Biochemist: An arginine on one target helix sits between two aspartates of our antibody Fv. What surrounds it? The target is a bacterial RelE/ParE family toxin from a type II toxin-antitoxin system.

Target: MNYTIEYYSEEVRLEVDQLPMGMRVRYQHLVERMEIYGSNLGEPHTSPFGDGLFELRIKGSDGIARVFYCTLTGKRIVMLHSFIKKTQKTPSAERKKAETRMKEVKHGW

Starting design: VH: QVQLVESGGGVVQPGRSLRLSCAASGFDFALDYYHWVRQAPGKGLEWVAVIRISGNITYSVDSVKGRFTISRDNSKNTLFLQMNSLRAEDTAVYYCAKQDLSDDADTIKPVWGQGTTVTVSS VL: QSVLTQPPSVSAAPGQKVTISCSGSSSNIGDLDVSWYQQLPGTAPKLLIYDNNQRPSGIPDRFSGSKSGTSTTLGITGLQTGDEADYYCGTIYSTNFALVFGGGTKLTVL

Predicted starting complex, target first:
């Protein structure tokens, strides 16, 4: 059976929906791979951040969209937080937001 | 070496059918979108159809809807175009093309086959 | 007719520069990345430019691409007789992922 993509909240869904169009078509392609083959697409598309937190990277003209996600039992992938950054380094505030949401999700949010 | 090779073209009468194949090698066929693109003699490139990764989601140009079906067999690394009820205006060289929308280094970078010729005439 | 508009032909002498324009709309060239293709006589199309201005490996730097607003331009400097070909701009529809091509431009090298 396919994996399912869930969003932590409607606000996270809207964050992704408001990405520039070029990033959204790339996001859709990567998510389709995840739905069929699972959450770990490998570099350069996904990487682990520790403690079950993962990052999906989507390159665009002026930066990289980053979507933090985690996995749950039952082939469920939960998108936690997204943002656009021009650099490789993820700001600690963005990571902390995703980590907090991951804890909530794993405890039944 | 990334390679796409089309086959199955030929000369047929209007109303007949042909099935085109596109054999892929040198990459993971299962990960990408695939297109058929055609070019009538002396004319430009015309997109015909696309199939997404699952194989259940396809789109085609209006002029071939109901007549042409794009499909894929990931176990054989092969893309197909079933062409039914062929018309003279379907006469063209047919190319398959690989598209990886997700690759940040090669975004929207189709790899083309060499083409196979379909001639529909009485 | 094509939603991407190219001049039907351009010409210049060897060693000169040409540009080939491609006009679209905000929903295609404006929002999405553009590719350029070269089709030499009797051959399949070959990618020259992707992501508006990037060259694949093996494409010499005398080929260049640019995008401004809803238009894109292919530039070719140091023209050679082997550059005589048809040139197509292209992008996608975001809704159904259809490939979108311009009508093509025939380059003649005099």
């Amino acid at each position: 059976m396919n994996y399912t993509i869930e969003y932590y909240s409607e606000e996270v869904r809207l964050e992704v929906d408001q990405l520039p169009m070029g990033m959204r078509v790339r996001y859709q392609h990567l998510v389709e791979r995840m739905e069929i083959y699972g959450s770990n697409l490998g570099e350069p598309h996904t990487s682990p951040f520790g403690d079950g937190l993962f990052e999906l990277r989507i390159k665009g003209s002026d930066g990289i969209a980053r979507v933090f996600y985690c996995t749950l039992t039952g082939k469920r992938i939960v998108m936690l937080h997204s943002f656009i950054k021009k650099t490789q380094k993820t700001p600690s505030a963005e990571r902390k937001k995703a980590e907090t949401r991951m804890k909530e999700v794993k405890h039944g949010w | 070496q990334v390679q796409l090779v089309e086959s199955g073209g030929g000369v047929v009468q209007p109303g007949r059918s042909l099935r085109l194949s596109c054999a892929a090698s040198g990459f993971d066929f299962a990960l990408d979108y695939y297109h058929w693109v055609r070019q009538a003699p002396g004319k430009g490139l015309e997109w015909v159809a696309v199939i997404r990764i699952s194989g259940n989601i396809t789109y085609s140009v209006d002029s071939v809807k109901g007549r042409f079906t794009i499909s894929r067999d990931n176990s054989k690394n092969t893309l197909f175009l079933q062409m039914n009820s062929l018309r003279a205006e379907d006469t063209a060289v047919y190319y398959c093309a690989k598209q990886d929308l997700s690759d940040d280094a090669d975004t929207i970078k189709p790899v083309w086959g060499q083409g196979t010729t379909v001639t529909v005439s009485s | 007719q094509s939603v991407l508009t190219q001049p039907p032909s351009v010409s210049a002498a060897p060693g000169q520069k040409v540009t080939i324009s491609c006009s679209g709309s905000s929903s295609n060239i404006g929002d999405l990345d553009v590719s350029w293709y070269q089709q030499l006589p009797g051959t399949a199309p070959k990618l020259l430019i992707y992501d508006n201005n990037q060259r694949p490996s093996g494409i010499p730097d005398r080929f260049s691409g640019s995008k401004s607003g809803t238009s894109t331009t292919l530039g070719i400097t140091g023209l050679q007789t082997g550059d005589e070909a048809d040139y197509y701009c292209g992008t996608i529809y975001s809704t159904n992922f259809a490939l979108v091509f311009g009508g093509g431009t025939k380059l003649t090298v005099l």

Structural biologist: That is target Arg33, in a helical patch running from Met21 to Tyr37. All structures and binding outcomes here are computed, not measured. Numbering is sequential along each chain; binder residues are marked heavy or light, and their partners are the target's.

Biochemist: Heavy Tyr33 and Arg52 contact target Glu32, heavy Tyr33 and Leu101 touch His29, and light Leu32 touches Met21. Does heavy Tyr33Arg + Arg52Asn + Leu101Gln + light Leu32Ile leave affinity intact?

Structural biologist: No, predicted affinity drops sharply. No reliable pose emerges, so a disrupted hold on target His29 and Glu32 is only a guess.

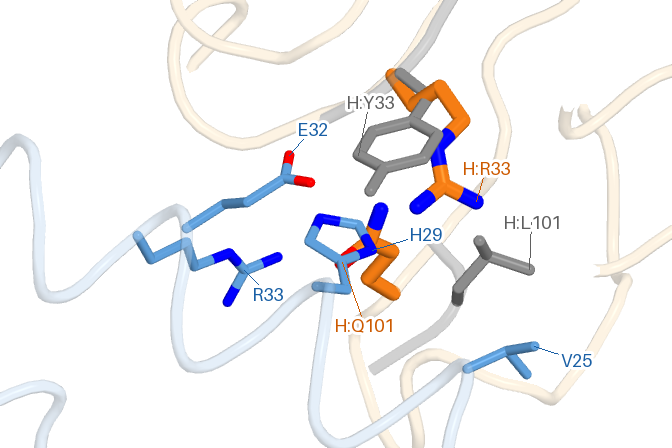
Heavy Leu101Gln and Tyr33Arg overlaid on the earlier pose near target His29 and Glu32, with old side chains gray, new ones orange and target residues blue. The close-ups each come from a single predicted structure, whose polar contacts are dashed; only those that persist from model to model count as bonds in the text.

Biochemist: Heavy Leu101 and Ser102 contact target His29, the serine also bonding to Arg33; heavy Asp103 grazes His45, and light Asp33 pairs with Arg26. Does heavy Leu101Asn + Ser102Thr + Asp103Leu + light Asp33Asn favour binding?

Structural biologist: It disfavours predicted binding. The pose shifts, putting heavy Asn101 and Leu103 against target Arg33. Losing the Arg26 salt bridge and His29 packing may contribute.

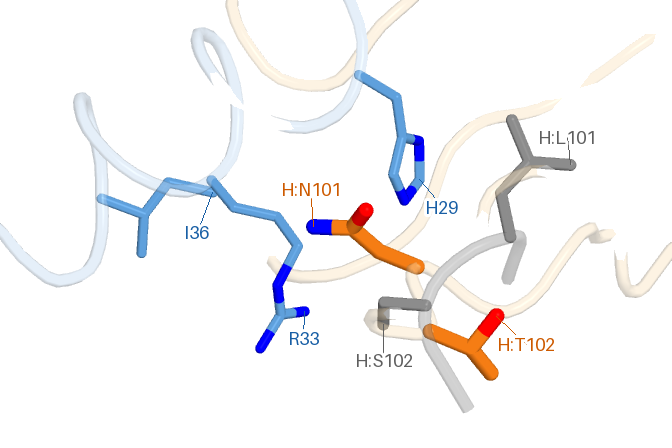
Heavy Ser102Thr and Leu101Asn near target His29 and Arg33, with the old binder overlaid.

Biochemist: Heavy Leu31 contacts target His29, Arg33 and Tyr37, heavy Ser54 grazes Ile36, and light Ser94 touches Met21. True or false: heavy Leu31Gln + Ser54Trp + light Ser94Tyr weakens binding.

Structural biologist: True, as modelled. Both aromatics add contacts, but heavy Asp100 loses its bridge to target Arg33, and heavy Leu101 its backbone bond to His29. Peripheral gains apparently cannot repay central losses.

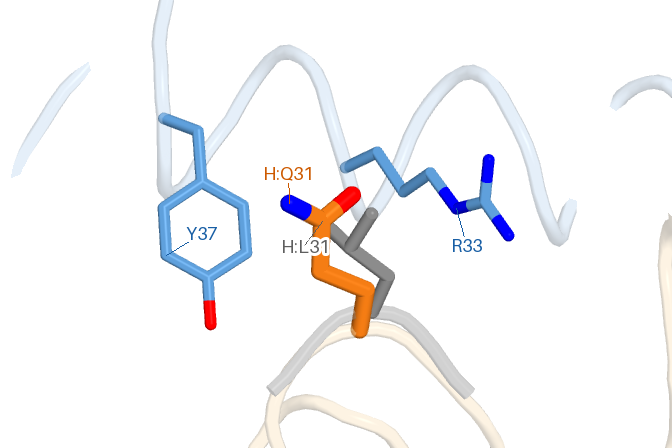
Heavy Leu31Gln beside target Arg33 and Tyr37.

Biochemist: Heavy Ala30's backbone bonds to target Tyr37, and heavy Ile53 lies against His29, Glu32, Arg33 and Ile36. Does heavy Ala30Asp + Tyr33Leu + Ile53Phe + light Asp33Ser push affinity up or down?

Structural biologist: Far down in the prediction, with no dependable pose. One possible cause is that leucine cannot replace tyrosine's hydrogen bond to target Glu32.

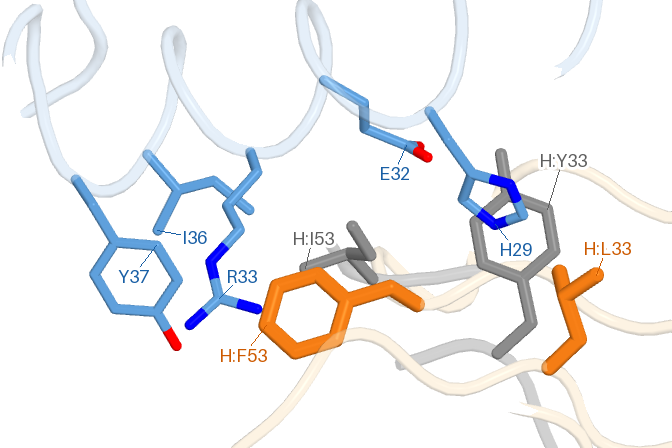
Heavy Ile53Phe and Tyr33Leu near target His29, Glu32 and Ile36.

Biochemist: Heavy Ile53 and Ser102 both touch target His29 and Arg33, while heavy Asp103 skims His45. Does heavy Ile53Leu + Ser102Thr + Asp103Thr preserve affinity?

Structural biologist: Predicted affinity actually increases, and this becomes the working design. Heavy Leu53 gives up target His29, heavy Thr102 adds packing against Arg33 while keeping that hydrogen bond, and heavy Thr103 makes a backbone bond to Arg26. Threonine's extra methyl may help, though Ser102Thr also appears in an earlier, weaker design.

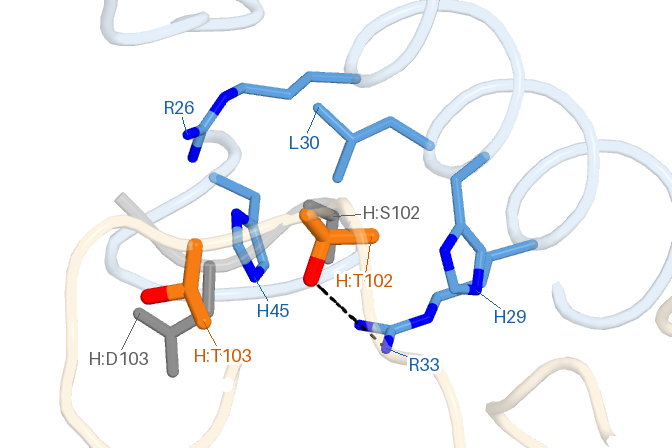
Heavy Ser102Thr and Asp103Thr near target Arg26, His29 and Arg33.

Biochemist: Light Leu32, Ser94 and Phe97 together cover target Met21, Val25 and Gln28; heavy Ile108 has no lasting contact. Does heavy Ile108Val + light Leu32Ile + Ser94Asp + Phe97Gly favour or disfavour binding?

Structural biologist: Neither, by prediction, so the working design stays. Light Ile32 keeps target Met21, while light Gly97 loses the ring's contacts. This edge may be tolerant, or new heavy-chain contacts may compensate.

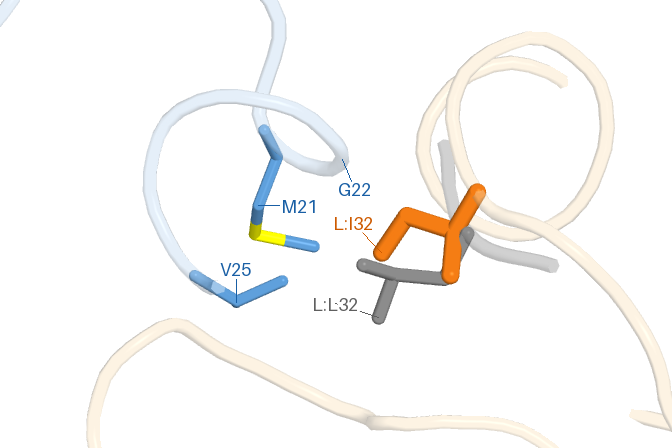
Light Leu32Ile near target Met21 and Val25.

Biochemist: Heavy Tyr33 bonds to target Glu32, and light Asp31 touches Met21. True or false: heavy Ala30Gly + Tyr33Pro + Ser54Arg + light Asp31Ser weakens binding.

Structural biologist: True, predicted binding is much weaker. Heavy Arg54 rests on target Ile36, and heavy Pro33 still touches His29 but cannot bond to Glu32, plausibly the main cost.

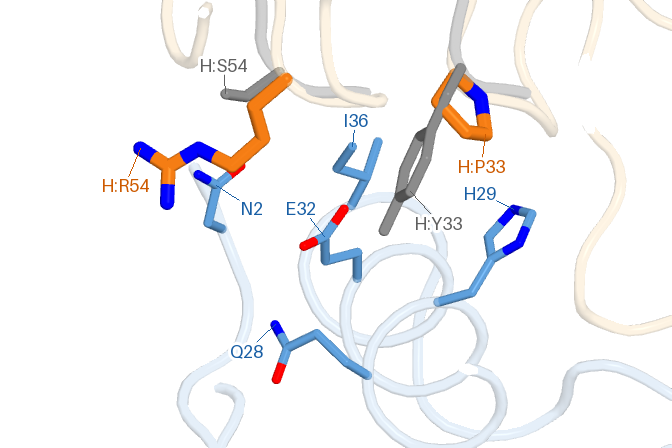
Heavy Tyr33Pro and Ser54Arg near target His29, Glu32 and Ile36.

Biochemist: Heavy Arg52 and Leu53 meet target Glu32, heavy Leu101 meets His29, and light Ile92 brushes Val25. Which way does heavy Arg52Ser + Leu53Lys + Leu101Tyr + light Ile92Trp push affinity?

Structural biologist: Steeply down, as computed, without a trustworthy pose. Serine cannot form the salt bridge, and lysine might repel target Arg33.

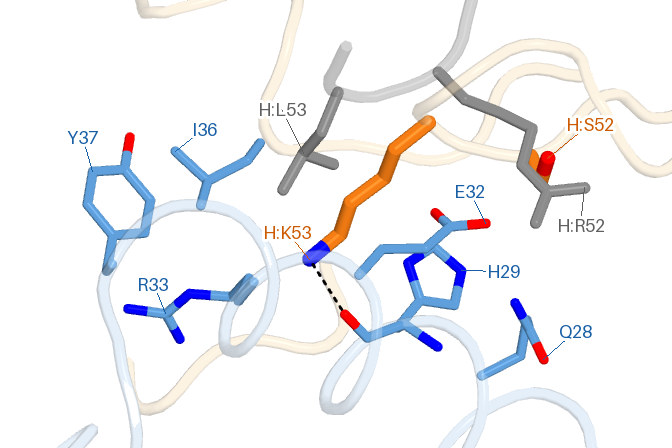
Heavy Leu53Lys and Arg52Ser near target Glu32 and Arg33.

Biochemist: Heavy Thr102 and Thr103 bond to target Arg33 and Arg26, respectively. Does affinity survive heavy Ser54Arg + Thr102Asp + Thr103Asp + light Phe97Ser?

Structural biologist: No, predicted affinity plunges, and the pose is uncertain. Despite the nearby arginines, a charge may fit poorly where threonine meets target Leu30.

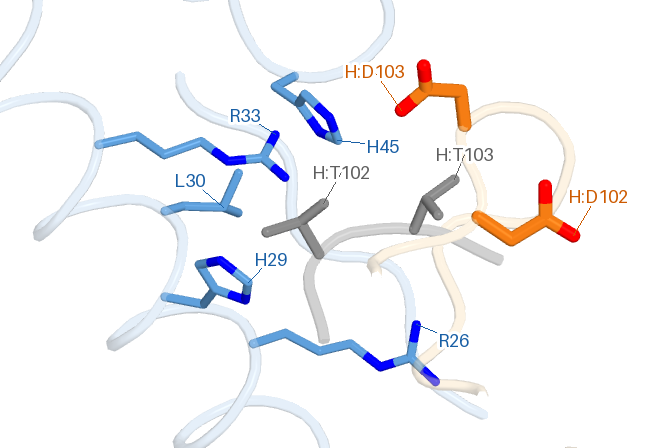
Heavy Thr102Asp and Thr103Asp overlaid on the earlier pose near target Arg26, Leu30 and Arg33.

Biochemist: Heavy Asp32 and Arg52 form salt bridges with target Arg33 and Glu32. Is heavy Asp32Tyr + Arg52His + Thr102Glu favourable or unfavourable?

Structural biologist: Unfavourable for predicted binding. Heavy His52 hydrogen-bonds to target Glu32, and heavy Glu102 turns to His45. Target Arg33 loses both salt bridges, which probably matters.

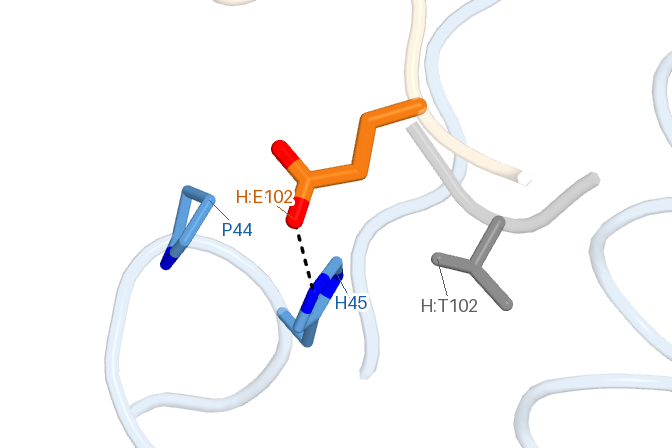
Heavy Thr102Glu near target Pro44 and His45, with the old binder overlaid.

Biochemist: Heavy Leu31 and Leu53 lie against target Arg33, and heavy Asp100 pairs with it. True or false: heavy Leu31Ile + Leu53Tyr + Asp100Ser weakens binding.

Structural biologist: True, expected binding is far weaker. With no credible pose, I can only suspect lost charge pairing and crowding by tyrosine.

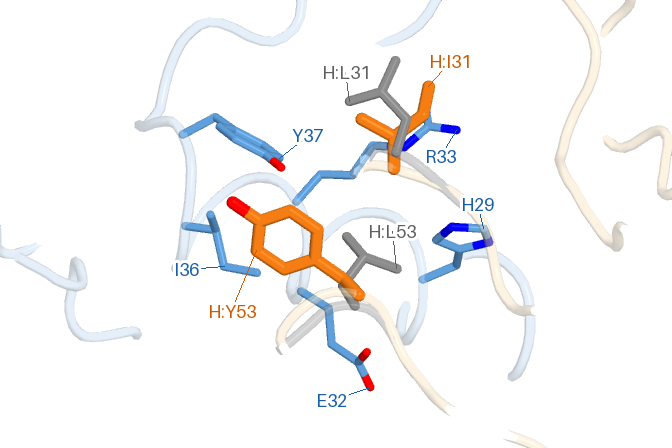
Heavy Leu31Ile and Leu53Tyr overlaid on the earlier pose near target Arg33, Ile36 and Tyr37.

Biochemist: Heavy Leu101 and Thr102 touch target His29, heavy Asp104 pairs with Lys59, and light Asp31 touches Met21. Does heavy Leu101Gln + Thr102Trp + Asp104Ala + light Asp31Ile raise or lower affinity?

Structural biologist: It lowers predicted affinity. Heavy Gln101 and Ala104 lose contact, heavy Trp102 only brushes target Arg26, and both Arg33 bridges disappear. Perhaps tryptophan is too bulky for this loop to settle.

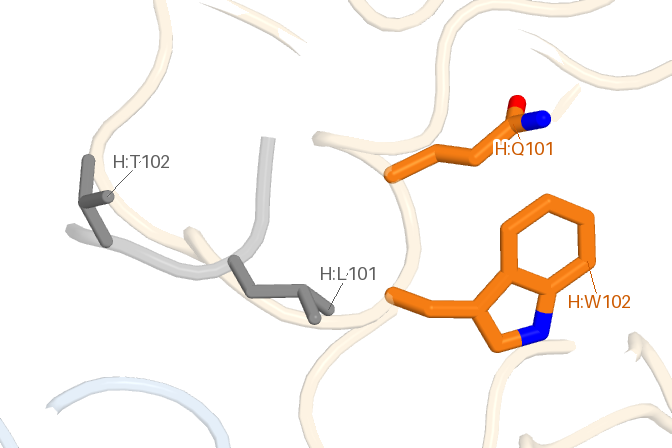
Heavy Thr102Trp and Leu101Gln with the old binder overlaid and no target residue close enough to draw.

Biochemist: Heavy Asp32, Leu53 and Asp100 meet target Arg33, and heavy Arg52 meets Glu32. Does heavy Asp32Tyr + Arg52Thr + Leu53Phe + Asp100Asn leave affinity intact?

Structural biologist: No, modelled affinity falls greatly, and no pose is convincing. Neutralising the partners of both target charges is a likely cause.

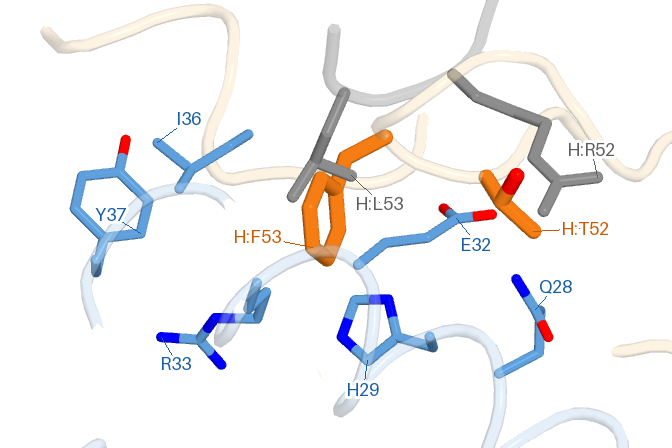
Heavy Leu53Phe and Arg52Thr near target Glu32, Arg33 and Ile36.

Biochemist: Heavy Leu53, heavy Leu101 and light Leu32 line the target's helical patch, and light Asp33 pairs with Arg26. Does heavy Leu53Arg + Leu101Gly + light Leu32Lys + Asp33Glu help or hinder binding?

Structural biologist: It strongly hinders predicted binding. The contacts are unresolved, but replacing leucines with charges or glycine probably sacrifices nonpolar packing.

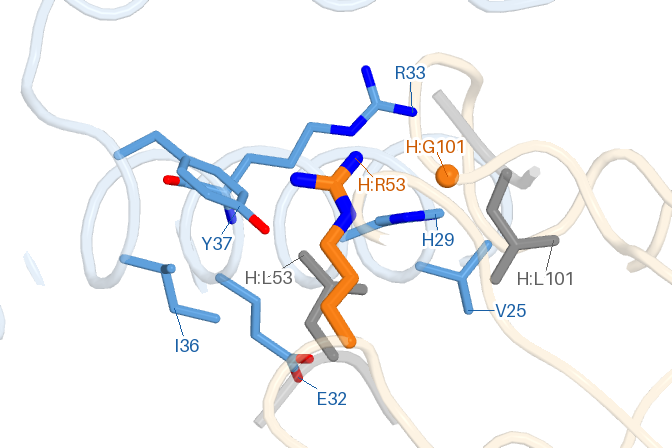
Heavy Leu53Arg and Leu101Gly overlaid on the earlier pose near target His29 and Arg33.

Biochemist: Heavy Ala30 bonds to target Tyr37; heavy Asp106, heavy Pro110 and light Thr95 lack stable contacts. True or false: heavy Ala30Gly + Asp106Gly + Pro110Ser + light Thr95Val weakens binding.

Structural biologist: False, predicted binding strengthens, making this the working design. Heavy Gly30 keeps the backbone bond and heavy Arg52 adds packing against target Glu32, while the light chain sheds some packing. These contacts don't explain the gain.

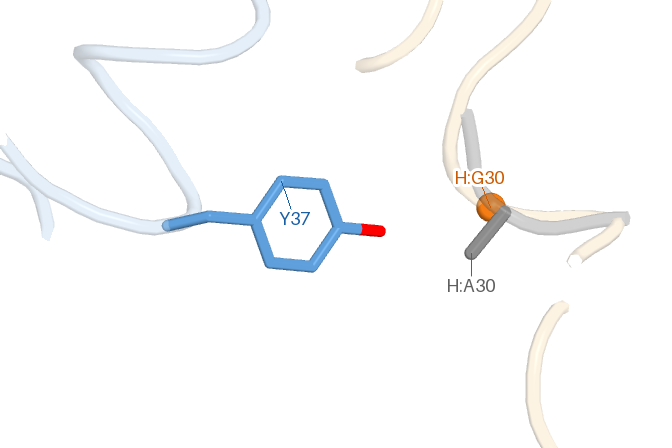
Heavy Ala30Gly beside target Tyr37.

Biochemist: Heavy Leu31 and Tyr33 engage target Arg33 and Glu32, heavy Ser54 skims Ile36, and light Asp33 now only grazes Arg26 and Ser61. Does heavy Leu31Gly + Tyr33Val + Ser54Ala + light Asp33Lys send affinity up or down?

Structural biologist: Far down, by prediction, leaving no reliable pose. Removing the leucine's packing and the tyrosine's hydrogen bond could account for it.

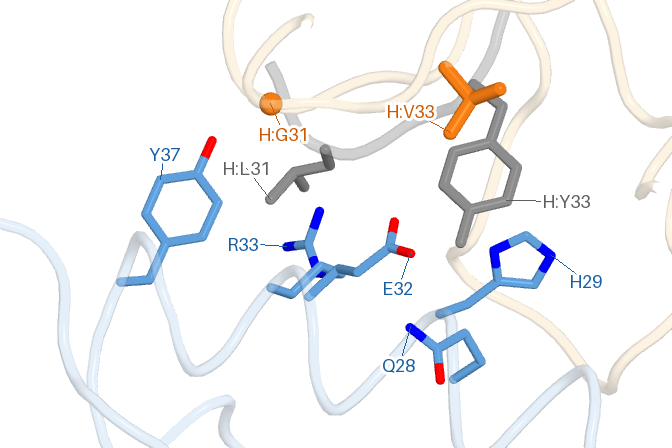
Heavy Leu31Gly and Tyr33Val near target Glu32, Arg33 and Tyr37.

Biochemist: Which design comes out best?

Structural biologist: The one carrying heavy Ala30Gly + Ile53Leu + Ser102Thr + Asp103Thr + Asp106Gly + Pro110Ser + light Thr95Val. It is predicted to bind far better than the start, with a confidently modelled interface.

Final design: VH: QVQLVESGGGVVQPGRSLRLSCAASGFDFGLDYYHWVRQAPGKGLEWVAVIRLSGNITYSVDSVKGRFTISRDNSKNTLFLQMNSLRAEDTAVYYCAKQDLTTDAGTIKSVWGQGTTVTVSS VL: QSVLTQPPSVSAAPGQKVTISCSGSSSNIGDLDVSWYQQLPGTAPKLLIYDNNQRPSGIPDRFSGSKSGTSTTLGITGLQTGDEADYYCGTIYSVNFALVFGGGTKLTVL

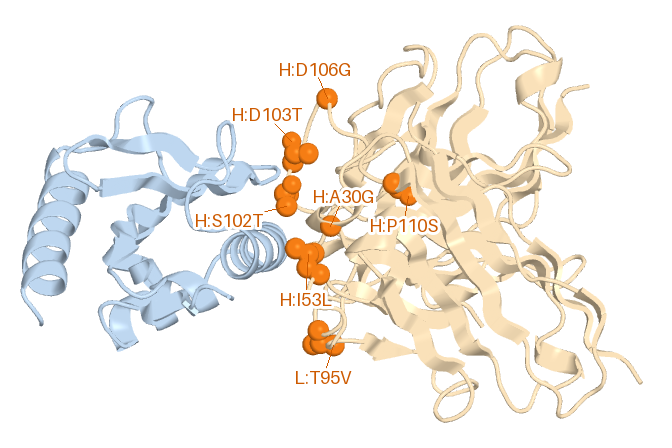
The final complex, with the target pale blue, the binder pale orange and mutated side chains as orange spheres.

Biochemist: So what does this target want?

Structural biologist: The mutations come in groups, so individual roles are inferred. The predictions favour surrounding target Arg33 with aspartates at heavy 32 and 100, leucines at heavy 31 and 53, and a small hydroxyl side chain at heavy 102. Target Glu32 suits heavy Tyr33's hydroxyl and heavy Arg52's charge, while target His29 suits heavy Leu101's packing and backbone bond. Light-chain packing around target Met21 and Val25 seems more forgiving. The predictions argue against neutralising the central salt bridges, replacing heavy Tyr33 or Leu101, and putting aromatic or charged side chains at heavy 53 or 102.